The binder covers a mostly β-stranded surface of an HTH hxlR-type domain-containing protein from Nitrobacteraceae, along with the neighbouring loops and helix edges. Every structure and effect described here comes from computation, with nothing measured at the bench.

Target sequence: MREPSFSRLNCSIARSLAVLGDAWSLLILRDALAGVRTFEGFTSGLGIARNTLTDRLRHLVEEGMLTQMDVGKRGTRFEYVPTVKAKEFQVALMAIMQWGDRWVSGRGNEPAVAFDRVSESAVAPLVLRSTSGRTVSSDELMYKPGRGATPVTRDYLTAKNKRLTRKPV

Starting binder, a 77-residue minibinder: SGDEYERKYERLSPRNQRLVDFLLKIVEKIDDRIDKLEKIIDENGDDDDNEVLRDMIEKLEDIREYVVEKMAEIFEQ

The two are predicted to dock like this:
């Protein structure tokens, strides 16, 4: 079920939650990006109830994360192919996985390790980086109004920036 | 649902509709070939010669995946 109130907020994170803000949608997308294409593949991989999967697949197709393809009768009638929009979300899924490995599973207990199959090297830790090339810590982030900022958003960011300039070094 | 797919297909240009139809025919031919190979494997039972047939199926599955991906890209345009 979608969260239409999130899609109306002047915040890209909130709007992204309207697309992907439930656990099943994220896990379906994870499996689709890993090559799962069929309804039966999703059910066997996730153990998700069939009516829940139907609803979540419809939502992901509506939001342009998956393309539903009629591929005839082999396996199932429909296959679900990740779009460019979905493939660009892979980095966000990796960030979630790396955070979960550290804070939920614990070091040494990672369920899976991501590798680049071309170089056979592990995926490096994700970091925030400025356009200058500098690695940016959470305490060093600051937000400016973008082109899409409403006056309410602009006032909010102004107040937020005053608090940030008061932080000790 | 199938209604959502049909609506997207109807919005494609006639040229892109023909391209999707053509690519789907390729998928059908690949599926027919895979089905024939699988029947031969089933008839053979536990036979070491089946490794060659399974390798052929894996290559056909890779080509099939590529074709389906190209079909899907047409709907993204």
């Amino acid at each position: 079920m979608r969260e239409p109130s999130f899609s109306r907020l002047n915040c890209s994170i909130a709007r992204s939650l309207a697309v992907l803000g439930d656990a099943w949608s994220l896990l379906i997308l994870r499996d689709a990006l890993a090559g799962v294409r069929t309804f039966e593949g999703f059910t066997s991989g996730l153990g998700i109830a069939r009516n829940t999967l139907t609803d979540r697949l419809r939502h992901l197709v509506e939001e342009g994360m998956l393309t539903q393809m009629d591929v005839g009768k082999r396996g199932t009638r429909f296959e679900y192919v990740p779009t460019v929009k979905a493939k660009e979300f892979q980095v966000a899924l990796m960030a979630i996985m790396q955070w979960g490995d550290r804070w939920v599973s614990g070091r040494g207990n990672e369920p899976a390790v991501a590798f680049d199959r071309v170089s056979e090297s592990a995926v490096a830790p994700l970091v925030l980086r400025s356009t200058s090339g500098r690695t940016v810590s959470s305490d060093e982030l600051m937000y400016k109004p973008g082109r899409g900022a409403t006056p309410v958003t602009r006032d909010y960011l102004t107040a937020k920036n005053k608090r940030l300039t008061r932080k000790p070094v | 649902s199938g209604d959502e797919y049909e609506r997207k297909y109807e919005r494609l240009s006639p040229r892109n509709q023909r391209l999707v139809d053509f690519l789907l025919k390729i998928v059908e031919k690949i599926d027919d070939r895979i089905d024939k190979l699988e029947k031969i494997i089933d008839e053979n039972g536990d036979d070491d010669d089946n490794e060659v047939l399974r390798d052929m199926i894996e290559k056909l599955e890779d080509i099939r995946e590529y074709v389906v991906e190209k079909m899907a890209e047409i709907f993204e345009q």

At the outset, the binder's Y5 (helix 1) and M71, A72 and F75 (helix 3) gather around target M69, while binder L24 (helix 2) and V68 (helix 3) rest on target V71. Salt bridges join binder R64, E65 and E69 to target E79, R37 and K87, respectively. All mutations are in the binder, and each mutant is compared with the reference, the best design up to that point.

In the presence of E4F, K59D, E65Q and M71R, predicted binding appears diminished. The mutant has no reliable placement, so we have only the old contacts to reason from. E65Q removes the charge that paired with target R37, and M71R puts a charge where methionine lay against target M69. Either could hurt, whereas E4 only grazed the target and K59 had no steady partner.

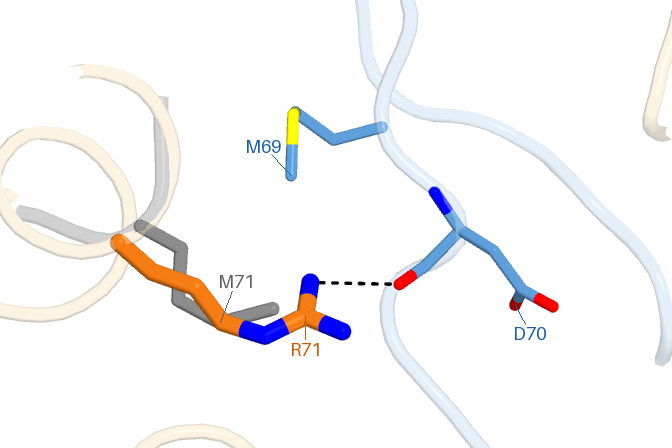
M71R beside target M69 and D70, with the old side chain in gray, the new one in orange and target residues in blue. These views use one predicted model apiece and draw its polar contacts as dashes; the text goes by what most predictions agree on, which may be fewer bonds.

As a result of E4I and E76R, predicted affinity is lost. Again the binding mode is uncertain. E76, on helix 3, lay against target T83 and hydrogen-bonded to the backbone of target V84. Arginine is longer and cannot accept such a bond, which makes it a plausible culprit, though E4I is not excluded.

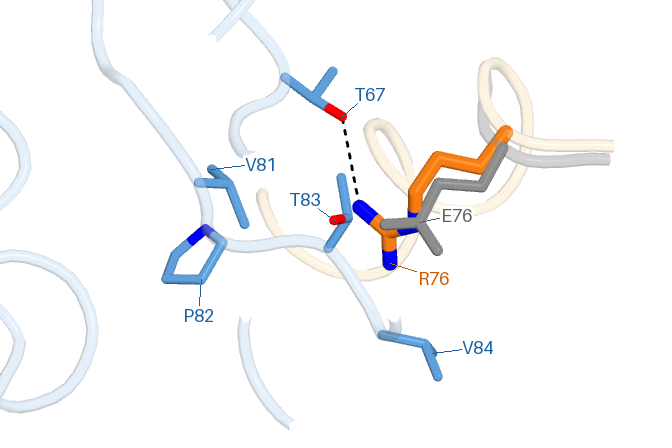
E76R with target T67, V81, T83 and V84.

As far as modelled binding goes, the combination of E28H, I30Y, V52E and V68I is beneficial, and it becomes the reference. On helix 2, H28 hydrogen-bonds to the backbone of target V71 and leans on target K73, where glutamate made no lasting contact. I68 keeps the contact with target V71 using a slightly larger hydrocarbon, and binder E69 trades target K87 for R37. Positions 30 and 52 stay out of the interface, so H28 and I68 are the likelier contributors.

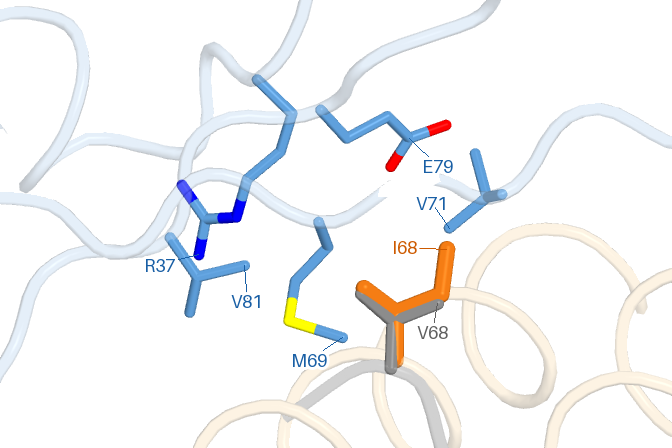
V68I with target M69, V71 and V81.

In the V27W, H28W mutant, the predicted association is much weaker than in the reference. No convincing complex emerges. V27 only brushed target V71 while H28 bonded to that residue's backbone, and two adjacent tryptophans are probably more than this loop can accommodate.

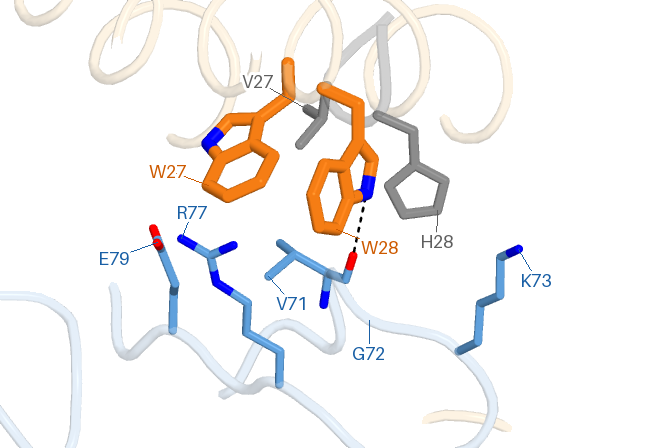
V27W and H28W near target V71, G72 and K73.

Against the reference, the E65A, F75M mutant wins on predicted affinity, and both mutations are kept. Alanine gives up the salt bridge to target R37, so that pairing is evidently dispensable. M75 lies on target M69 as phenylalanine did, and neighbouring binder E76 now packs against target T67 and hydrogen-bonds to it. Perhaps the more flexible methionine lets the end of helix 3 settle, but the two mutations cannot be separated.

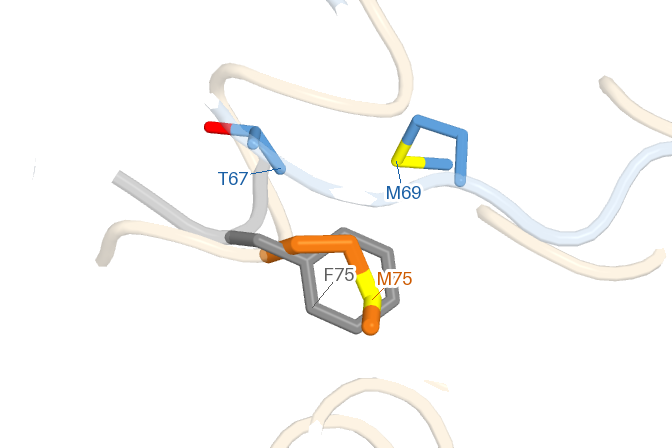
F75M with target T67 and M69.

In the presence of M71L and E76H, modelled binding appears greatly diminished. Leucine still touches target M69, but binder I68 loses its own contact with that residue. Histidine keeps target T83 while forfeiting both the hydrogen bond and the packing that E76 had with target T67. That loss is an attractive explanation, although the branched leucine may also disturb the fit.

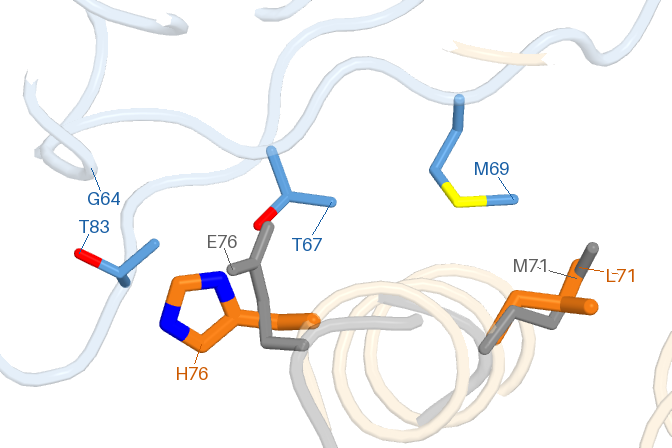
M71L and E76H with target T67, M69 and T83.

As a result of L24F, H28E and A72V, a great deal of predicted affinity is lost. The model cannot place this mutant with any assurance. A72 nestled among target T67, M69 and V81, where valine may simply not fit. H28E also removes the ring that bonded to the backbone of target V71 and G72, and L24F adds bulk beside target V71, so there are three suspects.

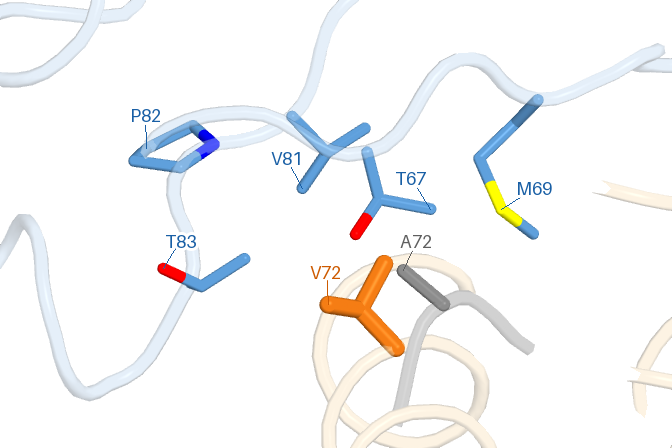
A72V among target T67, M69 and V81.

As far as predicted binding goes, D32E, R64L and E76Q together are highly detrimental. The docking is unresolved, but all three original residues made polar contacts: D32 on helix 2 with target K73, R64 with target E79, and E76 with target T67. The mutations lengthen the first, make the second nonpolar and neutralize the third. Any relief from moving R64's charge away from target R77 apparently fails to compensate.

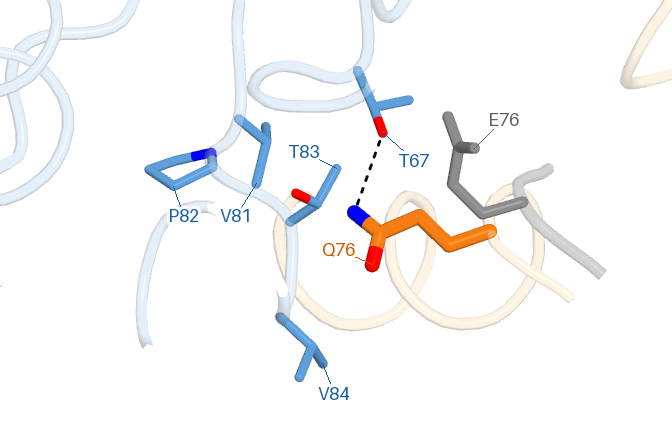
E76Q with target T67, V81 and T83.

In the G2W, Y5D mutant, the computed interaction is far weaker than in the reference. No trustworthy arrangement is found. The ring of Y5 covered target M69 and D70, and aspartate both removes that surface and brings a like charge toward D70. Tryptophan may add crowding in the N-terminal loop, where glycine just skimmed target Q68 and F78.

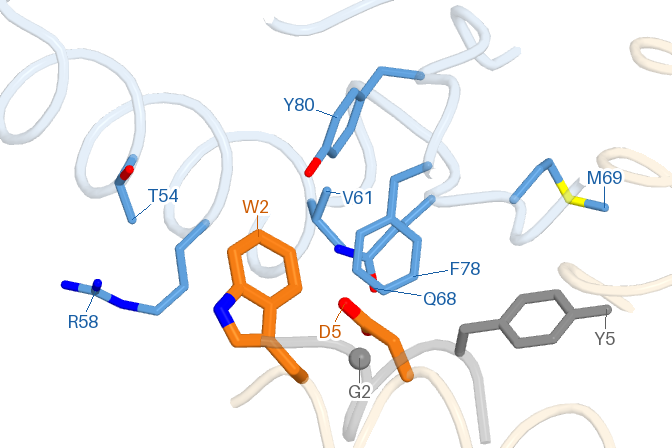
G2W and Y5D, laid onto the earlier design's pose, near target Q68, M69 and F78.

Against the reference, Y5F with M71A comes out ahead on predicted affinity, and the pair is carried forward. F5 retains target M69 and D70, adds packing on target Q68, and hydrogen-bonds to Q68 through its backbone. Binder E4 now reaches target V61, while binder L24 eases off target V71. A71 hardly touches target M69, so a long side chain is unnecessary there. Dropping the hydroxyl and shortening the methionine may together let helix 1 seat more closely.

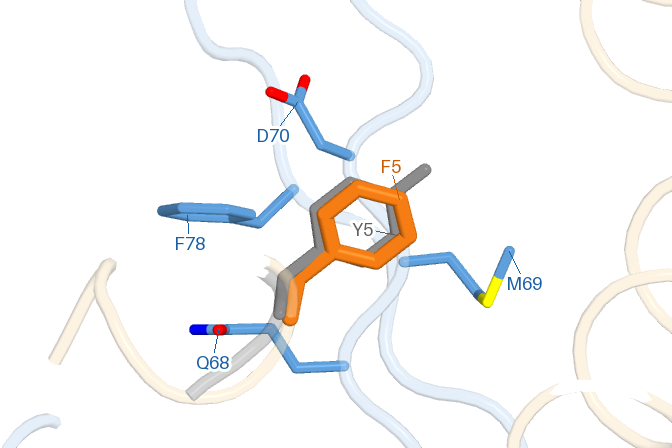
Y5F with target Q68, M69 and D70.

In the presence of F5L, V27I and E69D, predicted binding appears sharply diminished. With no dependable geometry, we can only infer why. Leucine lacks the flat ring that spanned target Q68 to D70, and aspartate may be too short for the salt bridge that E69 had resumed with target K87. V27I adds a little bulk near target V71.

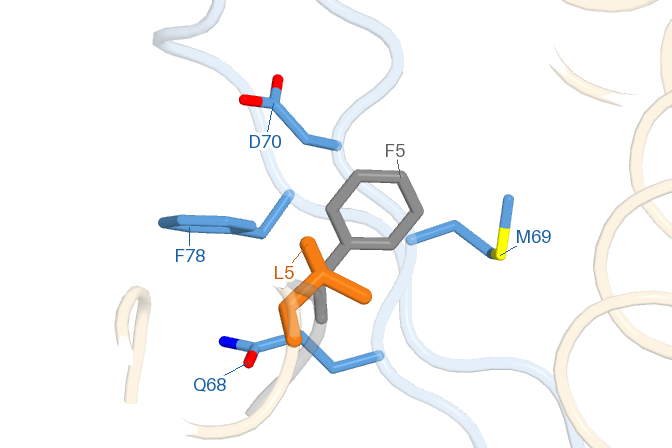
F5L with target Q68, M69 and D70.

As a result of E4P and N44L, predicted affinity is essentially neither gained nor lost, so the reference stands. Proline, well suited to the start of a helix, packs on target V61 and Q68 and removes a negative charge near target E62. Position 44 makes no steady contact either way. On helix 2, E38 gains a salt bridge to target R74, but H28 and D32 both let go of target K73, so gains and losses may cancel.

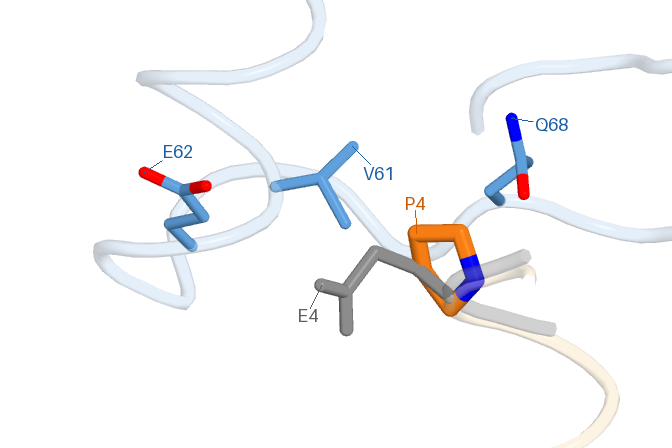
E4P with target V61, E62 and Q68.

As far as computed binding goes, pairing F5Y with L24F is strongly detrimental. The restored tyrosine keeps target M69 and D70 but loses the packing and backbone hydrogen bond with target Q68. F24 packs on target M69, D70 and V71, which leucine scarcely reached, so more contact is no guarantee of improvement. The larger ring may prop the binder away from Q68, or the hydroxyl may be responsible.

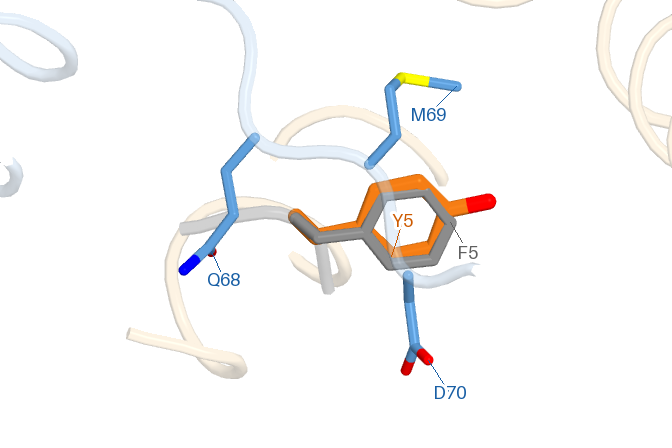
F5Y with target Q68, M69 and D70.

In the D3T, E4P, E38N mutant, the predicted bond with the target is stronger than in the reference, which it replaces. T3, in the N-terminal loop, packs on target F78, whereas aspartate only grazed target Q68. P4 again sits on target V61 and Q68 and removes the like charge near target E62, and N38 has no steady partner. Since proline only tied when paired with N44L, the gain may depend on its companions, most visibly T3.

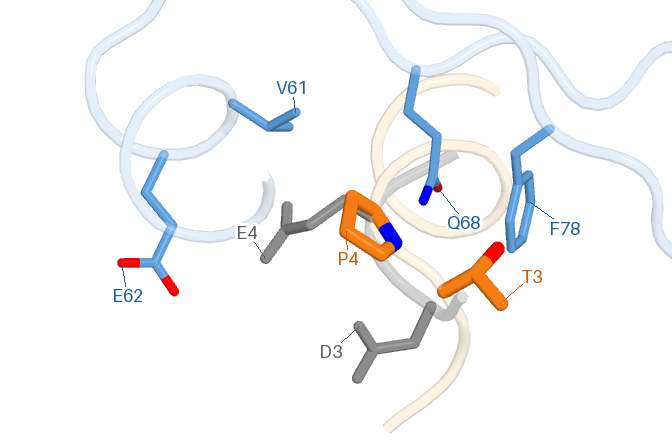
D3T and E4P with target V61, E62, Q68 and F78.

Against the reference, the E6K, K8Q mutant roughly ties on predicted affinity and is not kept. Neither helix 1 position had a steady contact before. K6 still has none, Q8 just brushes target T67, and binder E76 loses its packing on T67 with little apparent cost.

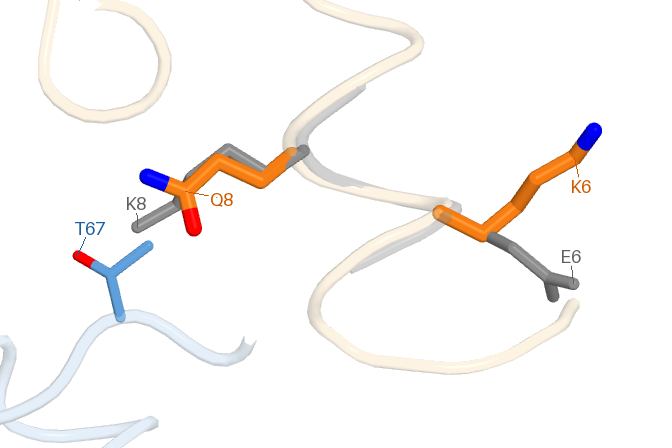
E6K and K8Q with target T67.

The best design overall is therefore the one that brought in D3T, E4P and E38N, on top of Y5F, E28H, I30Y, V52E, E65A, V68I, M71A and F75M. It is predicted to bind far better than the starting design, with a confidently modelled interface.

Final binder: SGTPFERKYERLSPRNQRLVDFLLKIVHKYDDRIDKLNKIIDENGDDDDNEELRDMIEKLEDIRAYVIEKAAEIMEQ

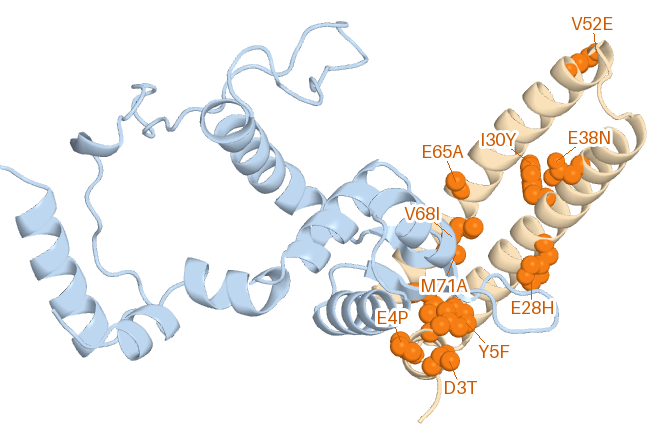
The final complex, with the target in pale blue, the binder in pale orange and side chains that differ from the start as orange spheres.

For this target, the predictions favor a close-fitting nonpolar cluster around its M69, built from binder F5, I68, a small A72 and a flexible M75, with alanine sufficient at position 71. At the binder's N-terminus, they favor uncharged T3 and P4 against target F78, V61 and Q68. Polar residues secure the rim: binder H28 bonds to the backbone of target V71 and G72, binder E76 bonds to target T67, and binder D31, D32, R64 and E69 pair with target R77, K73, E79 and K87, respectively.

The predictions disfavor aromatic bulk at binder positions 24 and 27, a larger residue at 72, and replacing F5, H28 or E76. Since these mutations all came in groups, each warning is an inference rather than an isolated effect.